The putative disulfide oxidoreductase YuzD of Bacillus subtilis posed a mixed chemical problem for an antibody. Its site placed aromatic rings and other nonpolar groups among charged side chains and exposed loop backbone, so a binder had to cover greasy surface without burying polar groups unpaired. None of these antibodies was made or assayed; all structures and binding effects are computed predictions.

Target sequence: MMKPVMLSVYGAENVCASCVNMPTAKDTYEWLEAALKRKYPNQPFEMQYIDIHEPPDNEHAKELAEKIRNDEYFYPLVLVEDKIVGEGNPKLKDVYEEMEKHGYTENR

Starting Fv: VH: QVQLVQSGAEVKKPGASVKVSCKAFGYDFLDYFLHWVRQAPGQGLEWVGWINPITDKKNYAQKFQGRVTMTRDTSISTAYMELSRLRSDDTAVYYCARTESSGFSFDIWGQGTMVTVSS VL: DIQMTQSPSSVSASVGDRVTIACRASESIRIYLNWYQQRPGKAPQLLIYAVDRLDSGVPSRFSGSGSGTDFTLTINSLQPEDFATYYCQQGHSGPVTFGGGTKLEIK

In silico complex, binder last:
Amino acid sequence: MMKPVMLSVYGAENVCASCVNMPTAKDTYEWLEAALKRKYPNQPFEMQYIDIHEPPDNEHAKELAEKIRNDEYFYPLVLVEDKIVGEGNPKLKDVYEEMEKHGYTENR
Amino acid sequence: QVQLVQSGAEVKKPGASVKVSCKAFGYDFLDYFLHWVRQAPGQGLEWVGWINPITDKKNYAQKFQGRVTMTRDTSISTAYMELSRLRSDDTAVYYCARTESSGFSFDIWGQGTMVTVSS
Amino acid sequence: DIQMTQSPSSVSASVGDRVTIACRASESIRIYLNWYQQRPGKAPQLLIYAVDRLDSGVPSRFSGSGSGTDFTLTINSLQPEDFATYYCQQGHSGPVTFGGGTKLEIK
Repeated sequence: MMKPVMLSVYGAENVCASCVNMPTAKDTYEWLEAALKRKYPNQPFEMQYIDIHEPPDNEHAKELAEKIRNDEYFYPLVLVEDKIVGEGNPKLKDVYEEMEKHGYTENR
Repeated sequence: QVQLVQSGAEVKKPGASVKVSCKAFGYDFLDYFLHWVRQAPGQGLEWVGWINPITDKKNYAQKFQGRVTMTRDTSISTAYMELSRLRSDDTAVYYCARTESSGFSFDIWGQGTMVTVSS
Repeated sequence: DIQMTQSPSSVSASVGDRVTIACRASESIRIYLNWYQQRPGKAPQLLIYAVDRLDSGVPSRFSGSGSGTDFTLTINSLQPEDFATYYCQQGHSGPVTFGGGTKLEIK
């Protein structure tokens, strides 16, 4: 039995009220969740959203959040476990490939 | 190989509606957000809105709220944009475009659909 | 909305010249700046994303630079096929906005 994979989406809330029309990091989170549930309907996974201005108290998340704030990565940043699989809206092919390395199987 | 193919040109009278289609080829339609962008003759580019084809979530530029509806039919990999209560200043080429990764770069565009609104 | 201002609005140049097009954002867009080429009667085509990353198949004579609010597109050794209109576009904050365009005419 494989342990559920953790997917992480690093982003920031859009603070401009007049600028609410862009897909947000949470829109990316929802899109990714829907795509993975469609692809792997009977194989649970976990997801978390990490605000780059208030990262959880662990060194890896703090380091990545700082790098995003310093323009070393584009946001939203998407990880499968500890591996970066995308900046912004990732290519789902790349996400699927990494999930399958963790034992996920399409439509099973 | 990867392409977006749009429906043909339309001529409409003020007050009418138009529905433009955009069919995806060569990639999984559900894997990308789809945007609509228009260009009035001799003018620059204006963003209309986006649709997430997997969740059906949509977002429209404020200017078009109440007049635009974006839909999709996932069974035929096709998105639609309908614009109602047309005015002469809606005359433009309407493009669909998909989003490349970060920063919402539009890596694939449809060929455009000319919509002419005249008396 | 973030205003994107391009300059110049048009430029004429000769084959082999170096051309620079400027784009300014009304507020910081960090690195979320893209460039498009639009030939007459055609859809725009992505040229550069994330300020300085060339899209696949784009000739190396194209380059981008800048950050924050001030950005440039540079075409080294101008070729006849580069006659087109160029647009910058920000993808940092909604609504997505484009520059007014720069028409490049080849002498």

Residues are numbered sequentially along each chain. H: and L: mark the antibody's heavy and light chains, and target residues carry no prefix. Each round mutated the running best, initially the starting Fv, and was compared with it.

Round 1 combined H:F33→Y/H:N52→F/L:R53→W/L:G94→V. H:F33 had rested on P23 and W31, and L:R53 on F74, while H:N52 grazed W31 and L:G94 the S18–M22 loop. The set was predicted to destabilize the complex greatly and was discarded. No reliable pose emerged, but every replacement was larger, so crowding was a plausible cause.

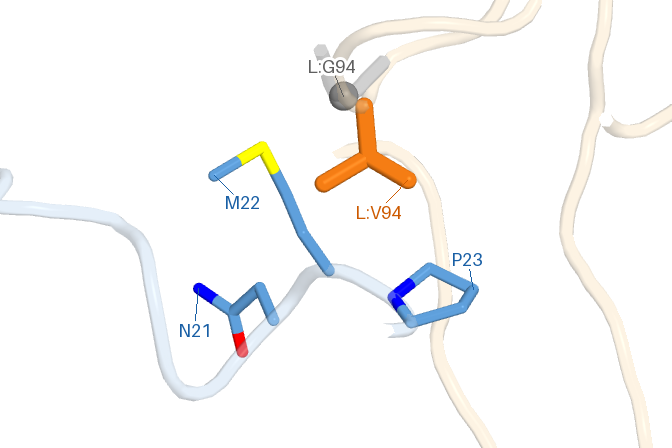
L:G94→V near N21, M22 and P23, with the old residue gray, the new one orange and target residues blue. The close-ups each come from a single predicted structure, whose polar contacts are dashed; only those that persist from model to model count as bonds in the text.

Round 2 tried H:W50→V/H:T55→W/L:R53→W. H:W50 had hydrogen-bonded to the N21 backbone and covered P23 and D27, H:T55 had brushed E30 and A34, and L:R53 had met F74. A large destabilization was predicted, with no trustworthy geometry. Valine has neither tryptophan's broad ring nor its hydrogen-bond donor, which may have contributed.

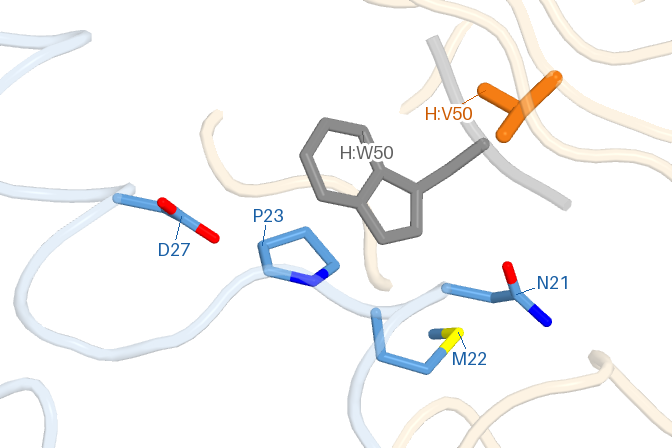
H:W50→V beside N21, M22, P23 and D27.

In round 3 came H:D31→I/H:Y32→E/H:E100→Q/L:A50→L. The original residues had, respectively, touched L92, grazed W31, formed a salt bridge with K91 and touched F74. These mutations were predicted to destabilize the complex. H:I31 kept L92 and made a backbone hydrogen bond to W31, but H:E32 and L:L50 found no steady partner. Neutral H:Q100 merely lay against K91, so lost charge pairing was one possible cost.

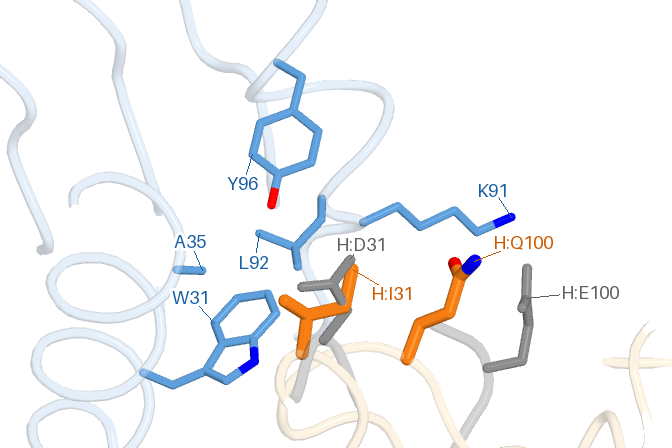
H:D31→I/H:E100→Q with W31, K91 and L92.

Round 4 introduced H:L30→Y/H:T55→I/H:N59→L. H:L30 had leaned on R38, H:T55 had skimmed E30 and A34, and H:N59 had hydrogen-bonded to N21 and the V20 backbone. The complex was predicted to be destabilized. H:Y30 retained R38 and H:I55 stayed peripheral. H:L59 touched V20 and N21 without hydrogen bonds, and neighboring H:Y60 lost its bond to N21, suggesting that this loop preferred a polar partner.

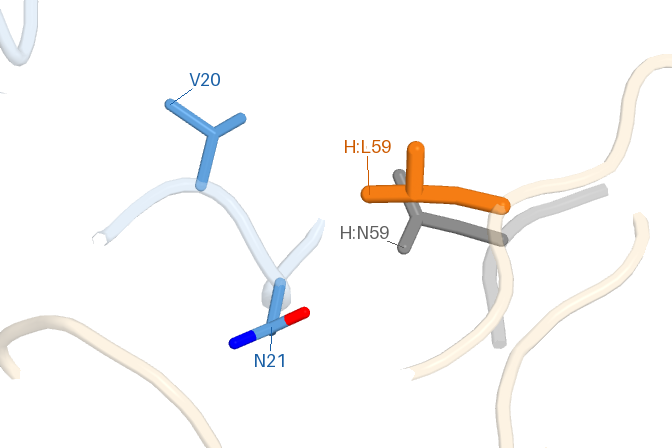
H:N59→L next to V20 and N21.

Round 5 made H:T99→S/H:S101→M/L:R53→K, where both heavy-chain residues had only brushed N89 and the arginine had touched F74. Predicted stability hardly changed, and the mutations were not kept. In a shifted pose, H:M101 reached P23, T28, W31 and N89, while H:S99 and L:K53 had no steady contact. H:F33 lost W31, so gains and losses may have cancelled.

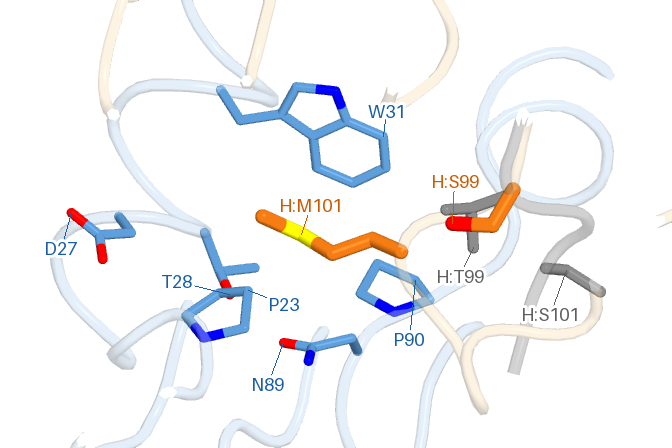
H:S101→M/H:T99→S with P23, T28, W31 and N89.

Round 6 tested H:F33→M/L:R30→N/L:G94→N. H:F33 had covered P23 and W31, L:R30 had bonded to D71 and the I68 backbone, and L:G94 had skirted the S18–M22 loop. The predicted effect was neutral. The pose moved, with H:M33 keeping only P23, L:N30 meeting F74, and L:N94 touching M22 and pairing backbones with V20. The new contacts apparently just replaced those given up.

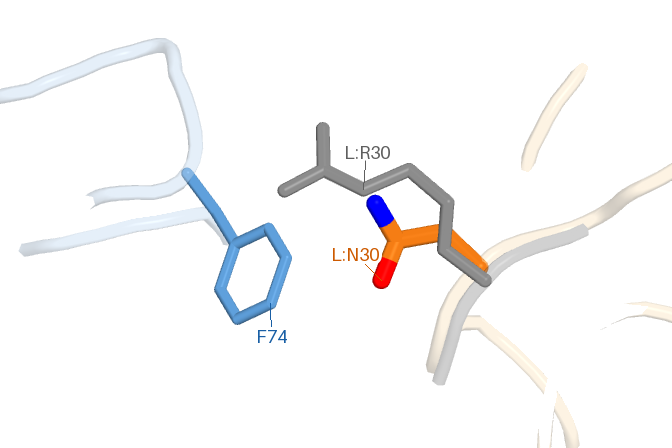
L:R30→N beside F74.

Round 7 applied H:T99→A/H:S101→M/L:I31→N/L:R53→K to heavy-chain residues that had grazed N89 and light-chain residues that had rested on F74. It was predicted neither to stabilize nor to destabilize the complex. H:M101 spread over P23, D27, T28 and W31, and L:N31 kept F74 while L:K53 left it. H:F33 again lost W31, hinting that methionine partly took over existing packing.

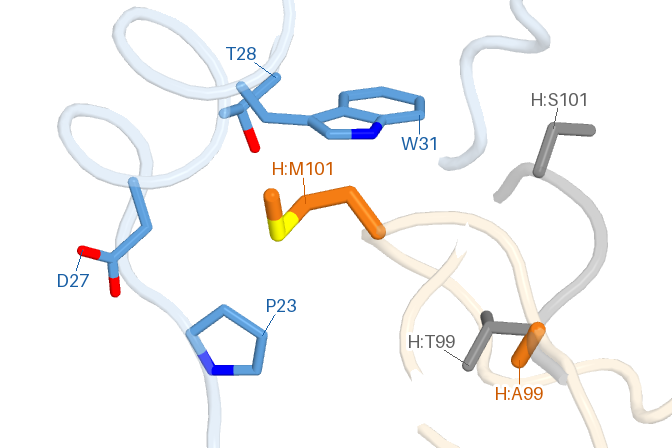
H:S101→M/H:T99→A with P23, D27, T28 and W31.

Round 8 brought H:W50→I/H:K57→R/H:F104→P. H:W50 had engaged N21, P23 and D27, H:K57 had formed salt bridges with D27 and E30, and H:F104 had covered M22 and P23. Destabilization was predicted, and the pose was too uncertain to read. Aromatic faces pack well against proline, so removing these rings from P23 was a likely liability.

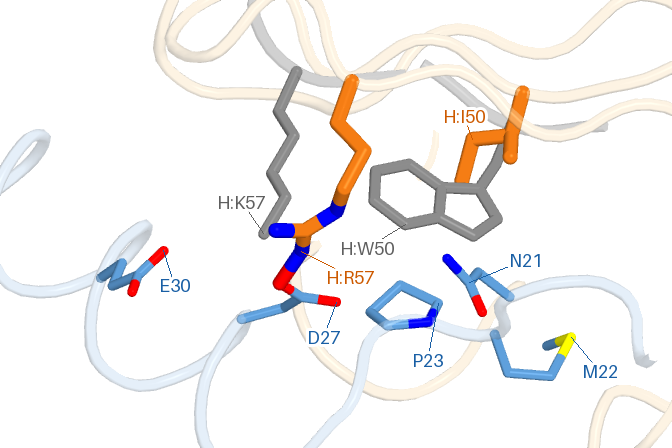
H:W50→I/H:K57→R near N21, P23, D27 and E30.

Round 9 used H:T99→S/H:S101→M/L:I31→N/L:R53→K, again replacing residues near N89 and on F74. Predicted stability stayed level. H:M101 and L:N31 made the same contacts as in round 7, so the choice between serine and alanine at H:99, neither of which held the target, seemed unimportant.

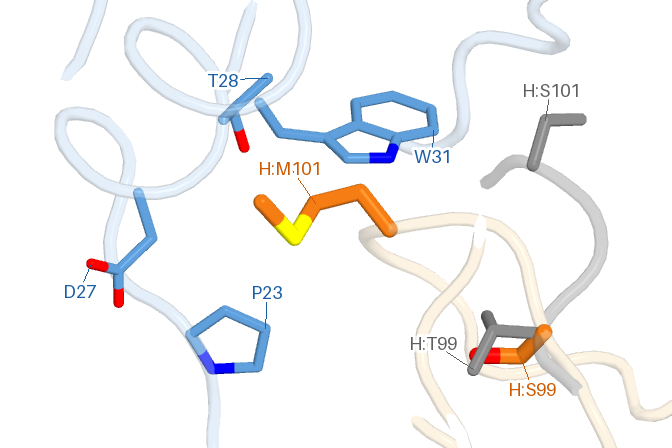
H:S101→M/H:T99→S alongside P23, D27, T28 and W31.

Round 10 combined H:S102→H/L:I31→N/L:H92→F. H:S102 had scarcely reached G88 and N89, L:I31 had touched F74, and L:H92 had grazed M22. The set was predicted to stabilize the complex and became the running best. H:H102 lay against P23, T24 and P76 and hydrogen-bonded to T28 and the P23 backbone, whereas the mutated light-chain positions kept their contacts. A ring able both to pack and to hydrogen-bond plausibly suited this mixed surface, although its effect was not isolated.

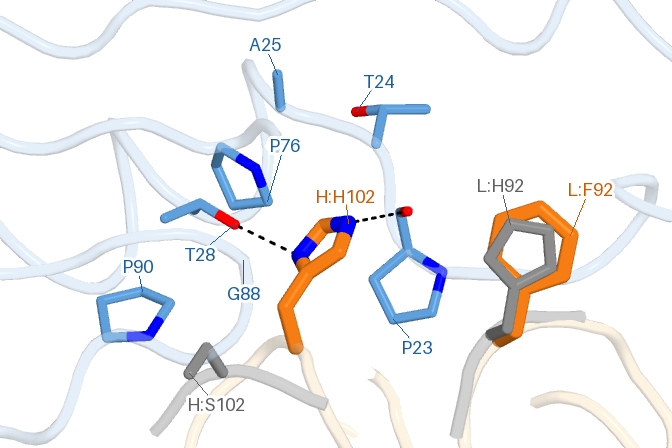
H:S102→H/L:H92→F with P23, T24, T28 and P76.

Round 11 tried H:N52→I/H:S101→M/L:R53→K/L:S93→A. In the new running best, H:N52 had no steady partner, H:S101 bonded to T28 and touched W31, L:R53 paired with D94, and L:S93 brushed S18 and M22. Stabilization was predicted, and all four mutations were carried forward. The pose shifted: H:M101 covered P23, T28, W31 and N89, L:A93 met S18, H:I52 grazed W31, L:K53 disengaged, and H:I54 regained A34 and A35. Added nonpolar packing may have helped, but earlier sets containing this methionine had been neutral, so context or its companion mutations probably mattered.

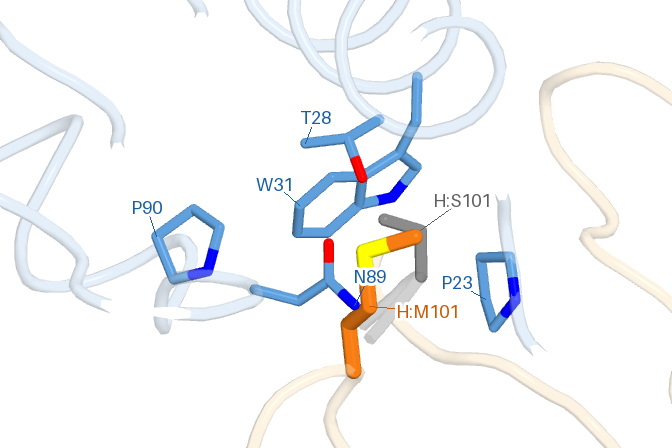
H:S101→M among P23, T28, W31 and N89.

Round 12 made H:D31→E/H:K58→T/L:F92→Y. H:D31 had paired with R38, touched L92 and hydrogen-bonded to Y96; H:K58 had no steady contact, and L:F92 now lay on F74. This was predicted to stabilize the complex slightly, giving a new running best. H:E31 gave up R38 but kept the other contacts and added packing against Y96, perhaps through its extra methylene. L:Y92 stayed on F74, and H:T58 remained free.

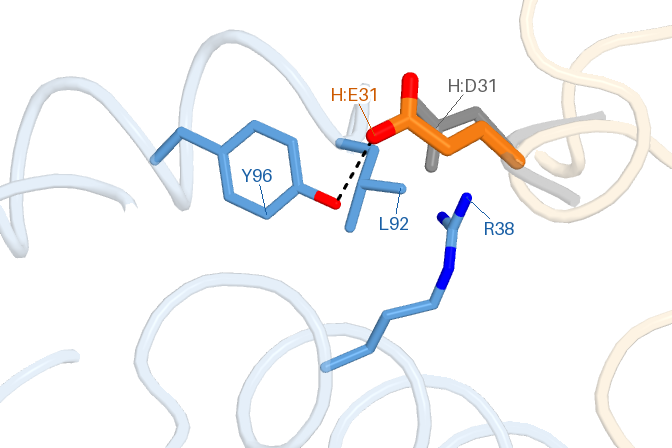
H:D31→E with R38, L92 and Y96.

Round 13 introduced H:P53→T/H:T99→S/L:V96→I at positions lacking steady target contact. No appreciable change in stability was predicted, and the running best stood. The replacements did not engage the target either, which probably explained their small effect.

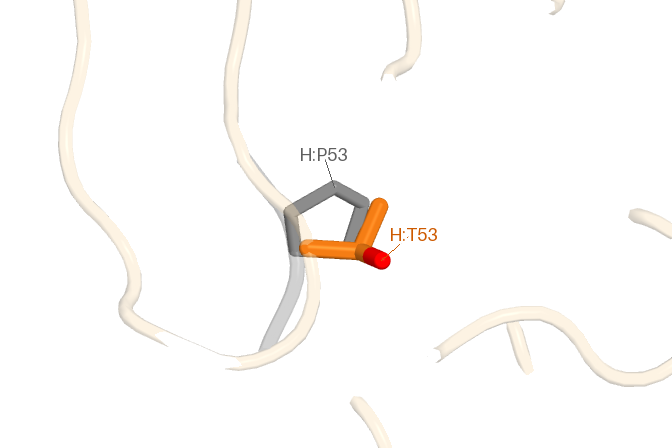
H:P53→T, with no target residue near enough to draw.

Round 14 tested H:M101→S/L:R30→F/L:G94→Y. The methionine had spanned P23, T28, W31 and N89, L:R30 had touched F74, and L:G94 had paired backbones with S18. Together they were predicted to destabilize the complex. H:S101 retained only W31, L:F30 kept F74, and L:Y94 met N21, M22 and P23. The pose shifted and H:W50 lost its bond to N21, suggesting that the bulky tyrosine had disturbed the fit around this loop.

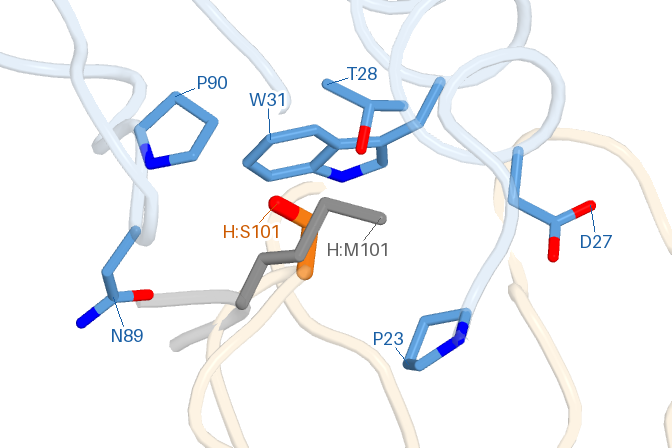
H:M101→S near P23, T28, W31 and N89.

In round 15 came H:E31→D/H:M101→S/L:P95→S. H:E31 had held L92 and Y96, H:M101 the patch around W31, and L:P95 N21. The complex was predicted to be about as stable as before, and nothing was kept. H:D31 recovered the R38 salt bridge, H:S101 touched K91, and L:S95 hydrogen-bonded to N21. Either these contacts compensated, or methionine mattered less than its packing implied.

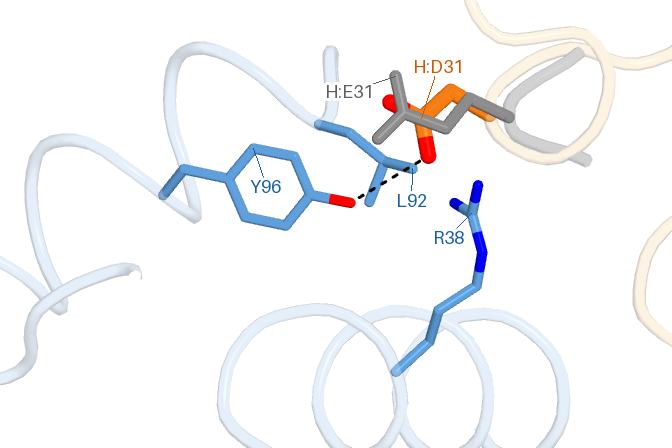
H:E31→D beside R38, L92 and Y96.

Round 16 applied H:L30→E/H:E31→Y/L:G94→Y/L:P95→L. The heavy-chain pair had contacted R38, L92 and Y96, and the light-chain pair S18 and N21. The prediction was a severe destabilization. Without a dependable pose the cause remained unclear, though extra bulk beside the S18–M22 loop was again a suspect.

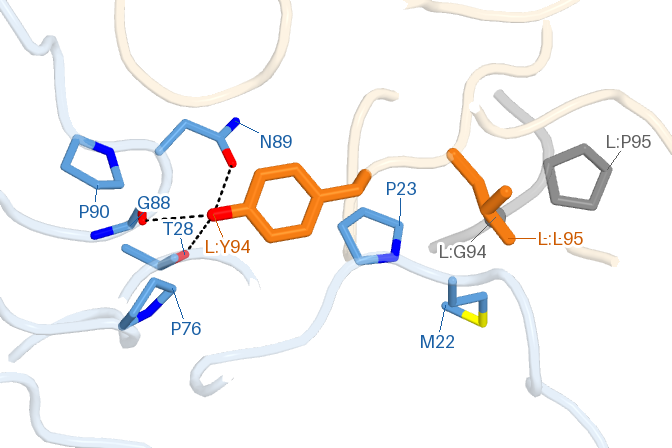
L:G94→Y/L:P95→L with M22, P23, T28 and P76.

Round 17 joined H:K57→R/H:N59→L/L:G94→Y, replacing residues that had bonded to D27, N21 and S18, respectively. It was predicted to destabilize the complex strongly. H:R57 preserved the salt bridge, but H:L59 lost contact and L:Y94 touched only M22. H:W47 and H:W50 also let go of N21, so a disrupted grip on that loop was the likely reason.

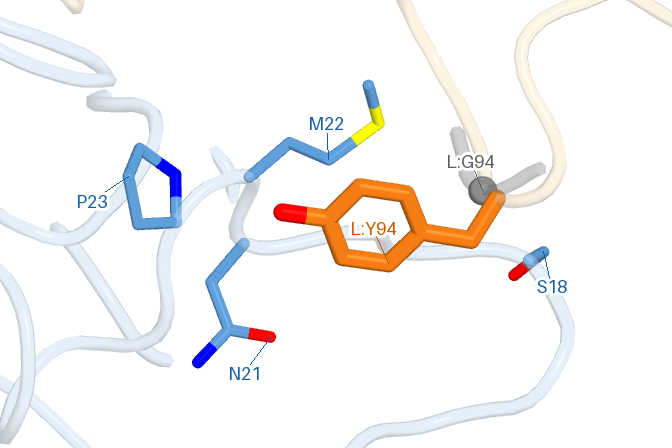
L:G94→Y near S18, N21, M22 and P23.

Round 18 made H:L34→M/L:D55→Q/L:A93→S, of which only the alanine had touched the target, at S18. Predicted stability was essentially unchanged, and the set was dropped. L:S93 hydrogen-bonded to the S18 side chain and backbone, while the others stayed disengaged. Such bonds may have done little more than replace bonds to water.

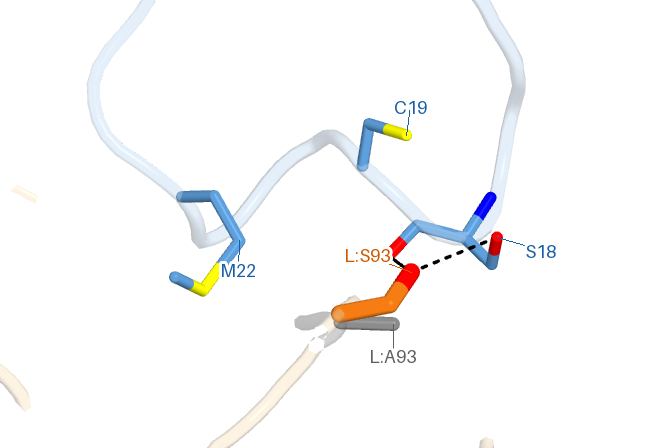
L:A93→S beside S18, C19 and M22.

The overall best was the design from round 12, which accumulated the mutations of rounds 10, 11 and 12: H:D31→E/H:N52→I/H:K58→T/H:S101→M/H:S102→H and L:I31→N/L:R53→K/L:H92→Y/L:S93→A. Its interface was modelled with confidence, and its complex was predicted to be far more stable than the starting one.

Final Fv: VH: QVQLVQSGAEVKKPGASVKVSCKAFGYDFLEYFLHWVRQAPGQGLEWVGWIIPITDKTNYAQKFQGRVTMTRDTSISTAYMELSRLRSDDTAVYYCARTEMHGFSFDIWGQGTMVTVSS VL: DIQMTQSPSSVSASVGDRVTIACRASESIRNYLNWYQQRPGKAPQLLIYAVDKLDSGVPSRFSGSGSGTDFTLTINSLQPEDFATYYCQQGYAGPVTFGGGTKLEIK

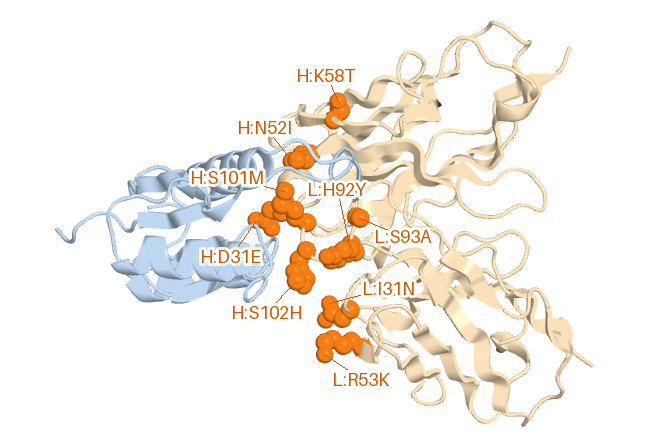
The whole final complex, with the target pale blue, the binder pale orange and side chains that differ from the start as orange spheres.

The predictions favored a close, partly polar fit around the target's S18–P23 stretch: an amide at H:59 to hydrogen-bond with N21, aromatic H:W47, H:W50 and H:F104 to cover N21 through P23, and glycine at L:94 against the S18 backbone, although asparagine was tolerated there. In CDR-H3 they favored sets that supplied histidine at H:102, finally beside N89 and K91, and flexible, nonpolar methionine at H:101 over T28 and W31, though the methionine proved replaceable. Around this core, the preferred design placed nonpolar H:I54 on A34 and A35, positive H:K57 against D27, acidic H:E31 by L92 and Y96, and L:R30, L:Y32 and L:Y92 around F74.

The predictions disfavored every set that put valine or tyrosine at L:94, leucine at H:59, or a smaller aliphatic residue at H:50. Tryptophan at L:53 and arginine at H:57 also appeared only in destabilizing sets, but always with one of those changes. Because mutations always came in groups, these preferences were inferred from recurring patterns rather than single substitutions.